# Mutating a minibinder against an LprI family protein

The target is a lysozyme inhibitor LprI family protein from *Wielerella bovis*, or possibly one domain of it.

Target sequence: MQKIPLILFCLYSSAFATGSPEWQYNPCSHLEVGFEFGQCIDKYHAQSEKKLNDTFQRMLNIIGKDDPNGQKHWWQSQKMWRNWVNYECQPNDPHHNSSYVPVMIKMCQANKMQLRERHLWHIFTLKK

Starting binder sequence: MTRERRLRHQRDLIEMFGLFLLPERRRAFAREATRAFDRADARGATPAETFAIAYRLFLKYQR

Backbone model:
């Protein structure tokens, strides 16, 4: 089992942040901003979270129980990533009470889940 | 989509994305987005194209 994926993730995270337009794609972009858009974003978020969690679990299975340090490392990495998403996906106007705030938070989080899922998939493909 | 609904949608996009911009950048974002929406409307832009314009400008003004 390899410990190198963390280092490669840091390098790939920079490249993904600057180079990939796919994280801009929003399956709800054809809808007017409103109730239907919000429902679509809720579904997008839930599906993105499930896909990421499934891929993360597959990664842990590939690492296997015979590498507990690798298992612990990636759990800590995922927790740190989730904390970063929580901080990053916040409005810059702390006093704004718009009904758009929850929708934007979920859209921001879902987009980052898509990117993280692709990155984890790339890492564990290197281990196949 | 009527003209009134289209303009409301554009304003909603500006407000929604602006929540995640630094306050001092929101007016410039709004002005550039409005100009870009006007040009896109002249070309018959779809709602998805309008969203993509807003998102691309949002990313520009996040930096």
């Amino acid at each position: 089992m390899q410990k190198i994926p963390l280092i490669l993730f840091c390098l790939y995270s920079s490249a993904f942040a600057t180079g990939s337009p796919e994280w801009q794609y929003n399956p709800c972009s054809h809808l007017e901003v409103g109730f239907e858009f919000g429902q679509c974003i809720d579904k997008y978020h839930a599906q993105s979270e499930k896909k990421l969690n499934d891929t993360f679990q597959r990664m842990l299975n590939i690492i296997g129980k015979d590498d507990p340090n690798g298992q612990k490392h990636w759990w800590q990495s995922q927790k740190m990533w989730r904390n970063w998403v929580n901080y990053e996906c916040q409005p810059n106007d702390p006093h704004h009470n718009s009904s758009y705030v929850p929708v934007m938070i979920k859209m921001c989080q879902a987009n980052k889940m898509q990117l993280r899922e692709r990155h984890l998939w790339h890492i564990f493909t290197l281990k196949k | 989509m009527t003209r009134e609904r289209r303009l409301r949608h554009q304003r909603d996009l500006i407000e929604m994305f602006g929540l995640f911009l630094l306050p001092e950048r929101r007016r410039a974002f709004a002005r550039e987005a409005t100009r870009a929406f006007d040009r896109a409307d002249a070309r018959g832009a779809t709602p998805a194209e309008t969203f993509a314009i807003a998102y691309r400008l949002f990313l520009k003004y996040q930096r």

Every structure and effect on binding described here was computed, not measured.

## R8K, L19Y, A42R and Y55E

Binder R8 and A42 had no steady partners. L19, in helix 1, lay against target H96, S98 and Y100, while Y55, in helix 3, touched target W23 and Q24 and hydrogen-bonded to N111.

Predicted binding was essentially unchanged, so the starting design remained the running best. Y19 added a hydrogen bond to target H96 and reached V101, while E55 kept only W23. These effects may have cancelled.

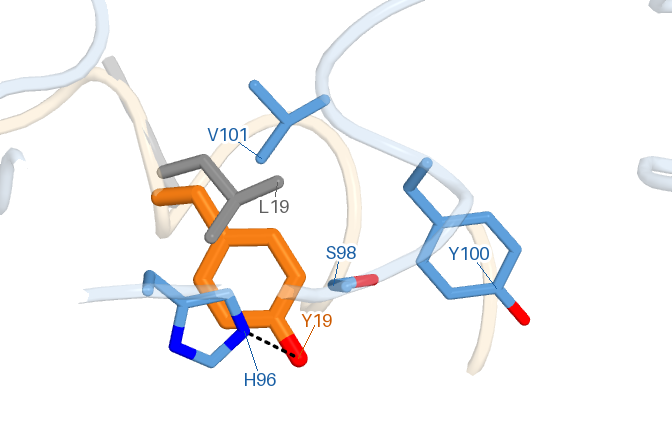
L19Y beside target H96, S98, Y100 and V101, with the old side chain gray, the new one orange and target residues blue. In every panel, a dashed line is a polar contact in that particular model; the description keeps to bonds found in a majority of the models.

## E15G and L59F

Binder E15 rested on target Y100, and L59, in helix 3, on target W23.

The pair brought a predicted loss and was dropped. The mutant could not be placed reliably on the target. Glycine may have destabilized helix 1, or phenylalanine may have crowded its neighbors.

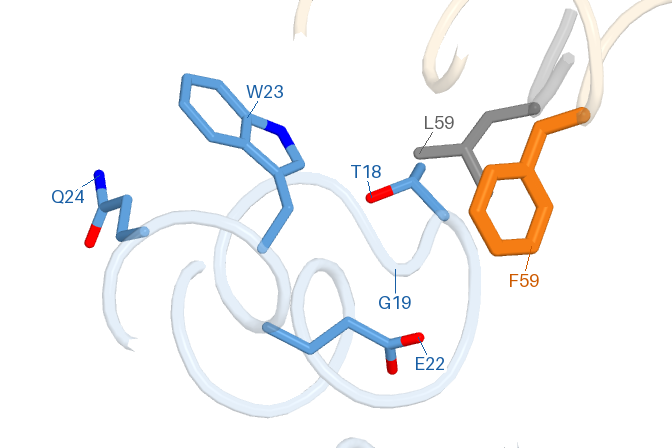
L59F near target E22, W23 and Q24.

## H9N and Y55M

Binder H9, in helix 1, touched target E32, and Y55 spanned target W23, Q24 and N111.

A predicted gain made this the running best. N9 kept target E32 and hydrogen-bonded to the V33 backbone, while M55 touched only W23. The new bond is a plausible cause, though neither mutation was tried alone.

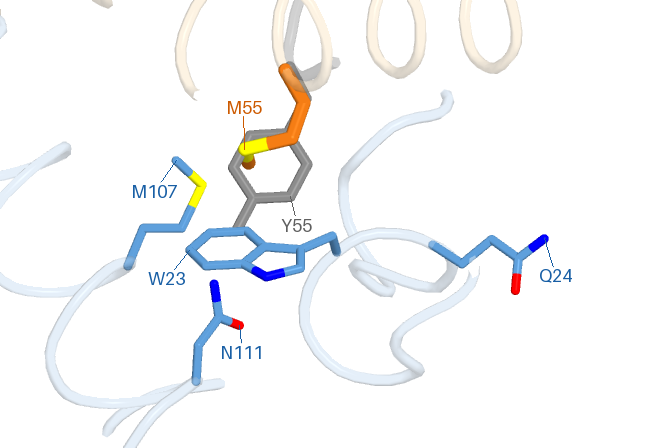
Y55M with target W23, Q24, M107 and N111.

## L13W and F20L

In helix 1, binder L13 touched target V33. F20 nestled among target Q90, P91, M104 and I105, its backbone bonded to N92.

The predicted loss was large, and both were discarded. No dependable complex emerged. Tryptophan may have been too bulky, or leucine too small to replace the ring.

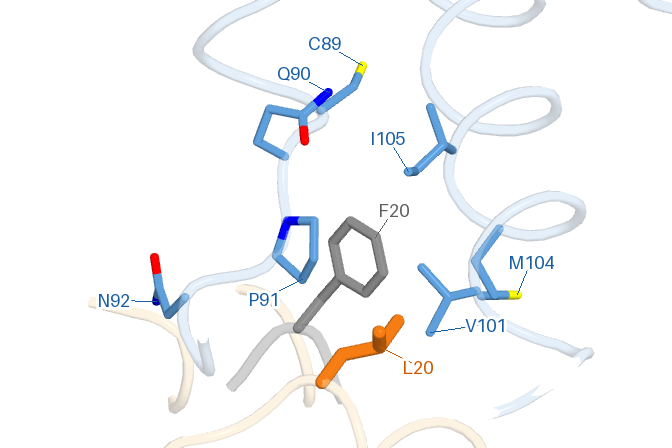
F20L among target C89, Q90, P91, M104 and I105.

## D12N

Binder D12, in helix 1, touched target V33 and Y100 and hydrogen-bonded to the latter.

This single mutation gave a predicted gain and joined the running best. N12 made the same contacts, and binder F20 now reached target C89. The contacts explain little, but shedding a negative charge near the target's acidic E32 may have helped.

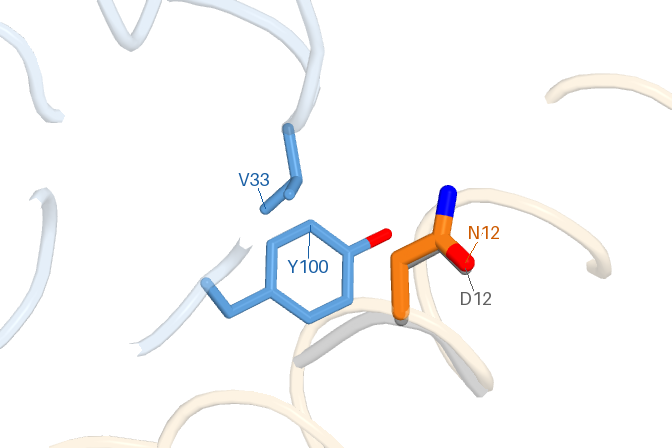
D12N beside target V33 and Y100.

## M16I and L22G

Binder M16 extended from helix 1 into a hydrophobic patch of target V33, F37, Y100 and M104. L22, in the following loop, only grazed target N92.

A large predicted loss ruled the pair out. The binding arrangement became uncertain. Given its central position, M16I seemed the likelier cause, although glycine could also have loosened the loop.

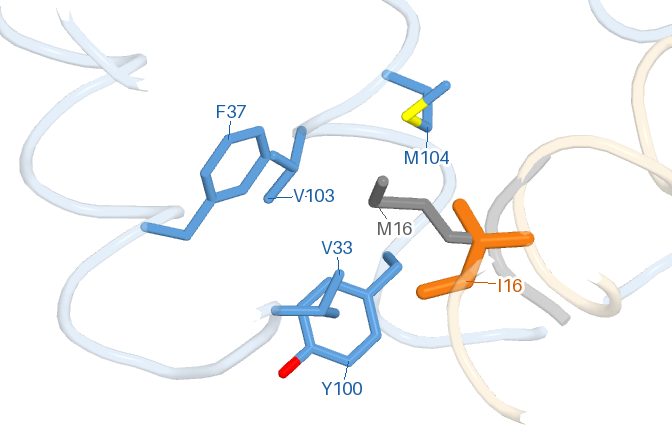
M16I facing target V33, F37, Y100 and M104.

## L19I and R56K

Binder L19 touched target H96, S98, Y100 and V101 and shared a backbone hydrogen bond with N92. R56, in helix 3, leaned on target W23.

There was no clear predicted gain or loss, and neither was kept. I19 lost target S98 and the N92 bond, and K56 merely brushed W23, suggesting that those contacts were dispensable.

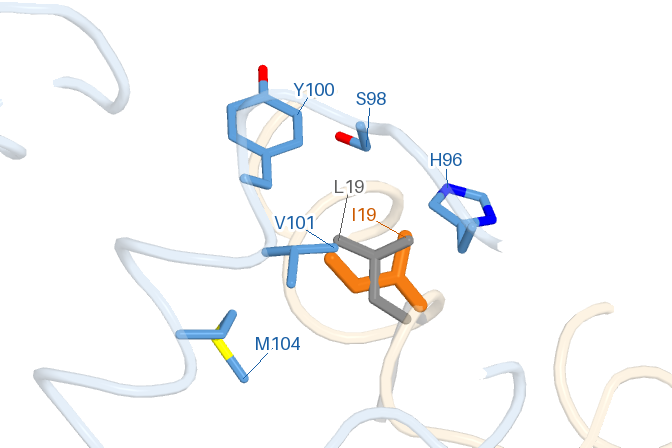
L19I beside target H96, S98, Y100 and V101.

## M16V

This mutant changed only binder M16, the residue lying against target V33, F37, Y100 and M104.

That was enough for a large predicted loss, so methionine stayed. The model found no convincing way to seat the binder. Valine is short and branches near the backbone, so it probably could not follow methionine's flexible path into the patch.

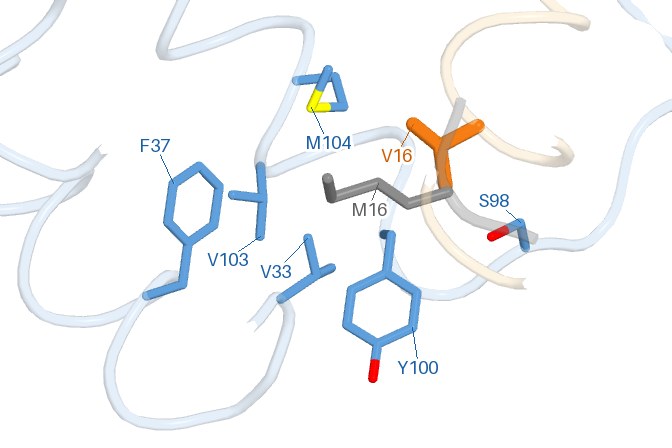
M16V facing target V33, F37, Y100 and M104.

## L22Y

Binder L22 sat at the edge of the interface, just within reach of target N92.

Predicted binding held level, and the running best stood. Y22 made fuller contact with target N92, but covering this polar loop residue apparently added little.

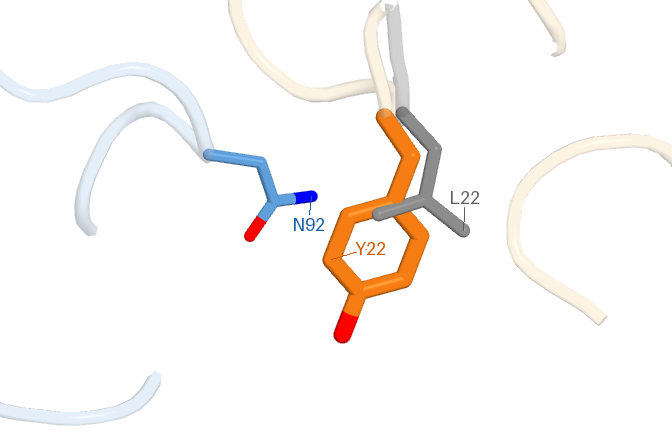
L22Y next to target N92.

## N12D and L13F

Binder N12 touched target V33 and hydrogen-bonded to Y100, while L13 also lay against V33.

The mutant was rejected with a large predicted loss. Its placement was unreliable. Aspartate had been workable in the starting design, so suspicion fell mainly on L13F. As with tryptophan earlier, a ring may not have fitted beside target V33.

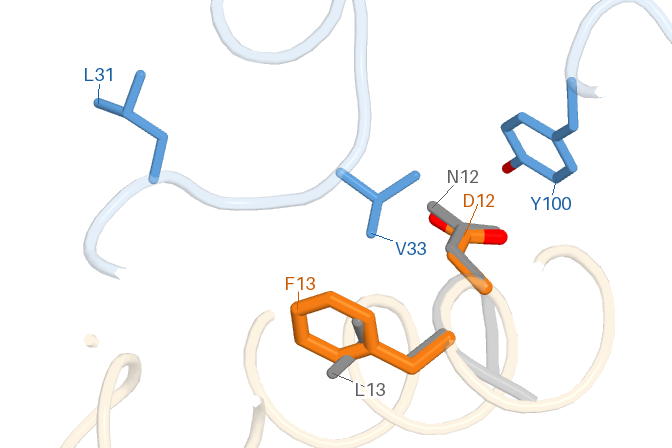
N12D and L13F near target L31, V33 and Y100.

## L19A, L22Y, P23R and M55Y

Binder L19 covered target H96, S98, Y100 and V101, and L22 skimmed target N92. P23, in helix 2, had no steady partner, and M55 touched target W23.

Together they produced a predicted gain, and all were carried forward. A19 withdrew to light contacts, Y22 rested on target N92, and R23 grazed target D93. The restored Y55 hydrogen-bonded to target E22 and N111.

Elsewhere, binder R26 bonded to target H96, and F20 formed a backbone-to-backbone bond with target N92. A smaller residue 19 may have let this target loop settle differently, but no mutation can be credited individually, and L22Y alone had been neutral.

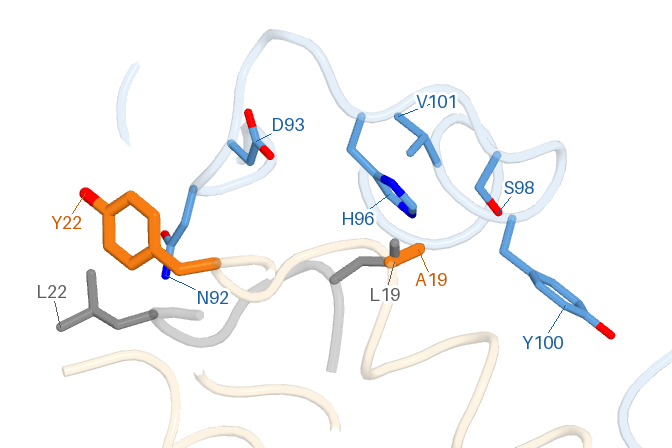
L19A and L22Y along target N92, D93, H96 and Y100.

## A52G

Binder A52, in helix 3, set its methyl group against target W23.

Neither a predicted gain nor a loss emerged, and alanine stayed. G52 had no steady contact, and binder Y55 lost its bond to target E22, so both interactions were probably minor.

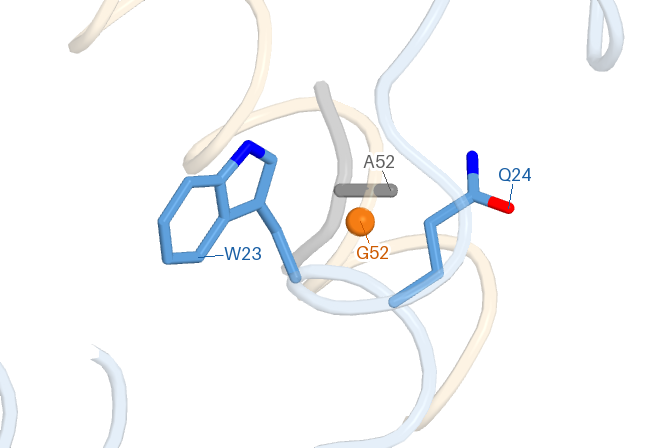
A52G near target W23 and Q24.

## N12I and R26K

Binder N12 touched target V33, and R26, in helix 2, lay against target H96 and hydrogen-bonded to it.

The outcome was a large predicted loss, and neither survived. I12 touched target V33 and Y100, while K26 traded H96 for a salt bridge with target D93. The binder shifted: F20 lost its bond to target N92, and F51 and A52 left target W23. The new contacts, including backbone bonds from binder A19, apparently could not compensate.

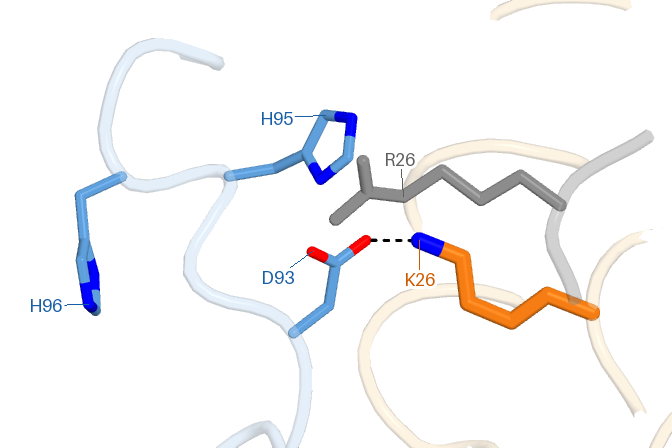
R26K near target D93, H95 and H96.

## M16F, R26F, F51M and Q62L

Binder M16 filled the hydrophobic patch, and R26 bonded to target H96. In helix 3, F51 touched target W23, S29, F37 and M107, while Q62 brushed target N92.

These mutations led to a large predicted loss and were abandoned. No trustworthy complex was modelled. A rigid ring at 16 may have fitted poorly, but losing R26 or F51 could have mattered as much.

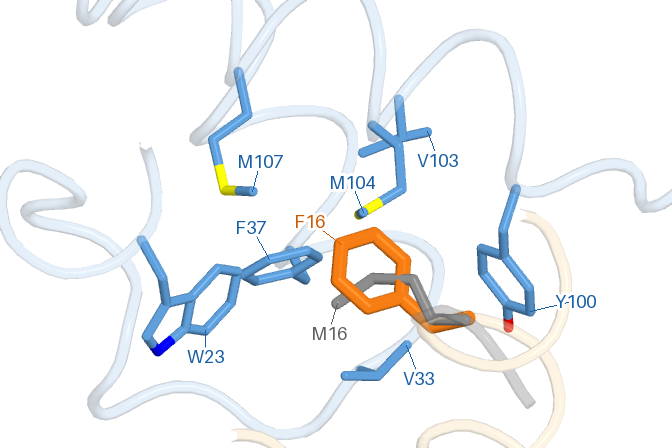
M16F among target V33, F37, Y100, M104 and M107.

## P47V and A48Y

At the start of helix 3, binder P47 and A48 both touched target H30.

The result was a predicted gain and a new running best. V47 reached target H30, L31 and E32, while Y48 lay against target W23, S29 and H30 and hydrogen-bonded to W23. Together they probably covered surface that the compact originals had left open.

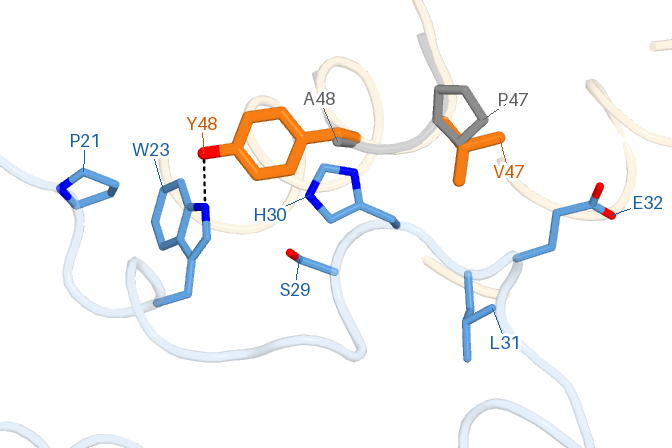
P47V and A48Y against target W23, S29, H30, L31 and E32.

## M16I, F20Q, V47I and L59F

Binder M16 occupied its patch, and F20 sat among target C89, Q90, P91, M104 and I105. V47 spanned target H30 to E32, and L59 grazed target E22.

Another large predicted loss left the running best in place. The binder's position could not be established. Branching at 16 and a polar amide at 20 could each have spoiled the hydrophobic fit.

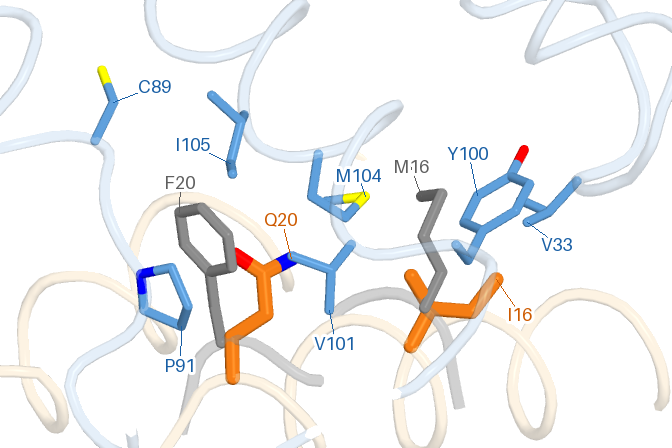
M16I and F20Q near target V33, P91, Y100, M104 and I105.

## E15D, L21F, Y55F and F58S

Binder E15 rested on target Y100, and the loop residue L21 skimmed target N92 and D93. Y55 touched target W23 and M107 and bonded to N111, while F58, in helix 3, covered target M104.

The set was discarded after a large predicted loss. D15 left target Y100 and made a backbone bond to H96, and F21 remained peripheral. F55 lost the bond to target N111, S58 had no steady contact, and binder R26 released target H96. Since residue 55 had lost that bond before without an overall penalty, uncovering target M104 or the other changes may have mattered more.

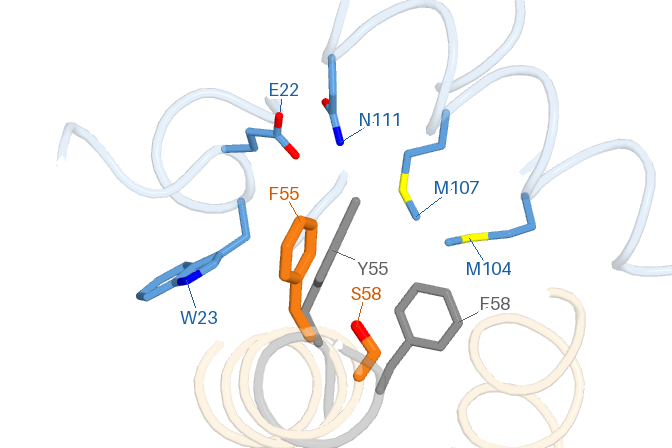
Y55F and F58S near target E22, W23, M104, M107 and N111.

## What this target wants

The best design combined H9N, D12N, L19A, L22Y, P23R, P47V and A48Y, with Y55 restored. It showed a large predicted gain over the start and a confidently modelled interface.

Final binder sequence: MTRERRLRNQRNLIEMFGAFLYRERRRAFAREATRAFDRADARGATVYETFAIAYRLFLKYQR

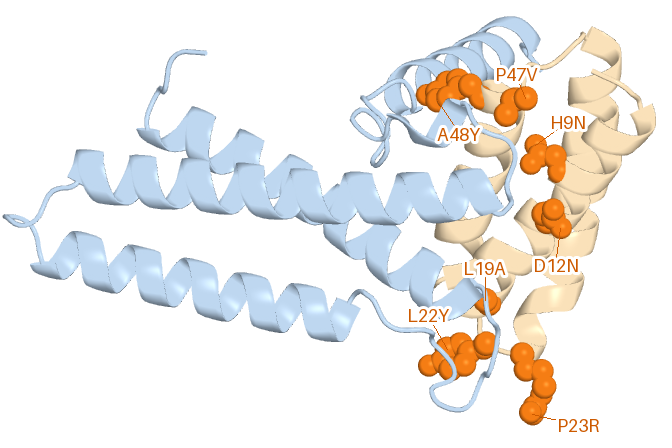
The final complex, with the target pale blue, the binder pale orange and side chains that differ from the start as orange spheres.

The predictions favor a hydrophobic center, with binder M16, F17, F20, F51 and F58 covering the target surface around F37, M104, I105 and M107. Position 16 appears to need a long, flexible, unbranched side chain. Every mutant that replaced it lost heavily, though only valine was tested alone. Designs also fared best with leucine at 13 and phenylalanine at 20.

Around that center, they favor asparagines at binder 9 and 12, bonding to the target's V33 backbone, and R5 paired with target E32. Binder E15 against target Y100, R26 against target H96, and V47 and Y48 along target W23 and S29 to E32 complete the rim. Binder positions 19, 22, 52 and 55 seem more tolerant.

The changes to avoid are branched or bulky residues at 16, rings at 13, and smaller or polar replacements for F20 and F58. Most of those warnings are inferred from mutations made in combination.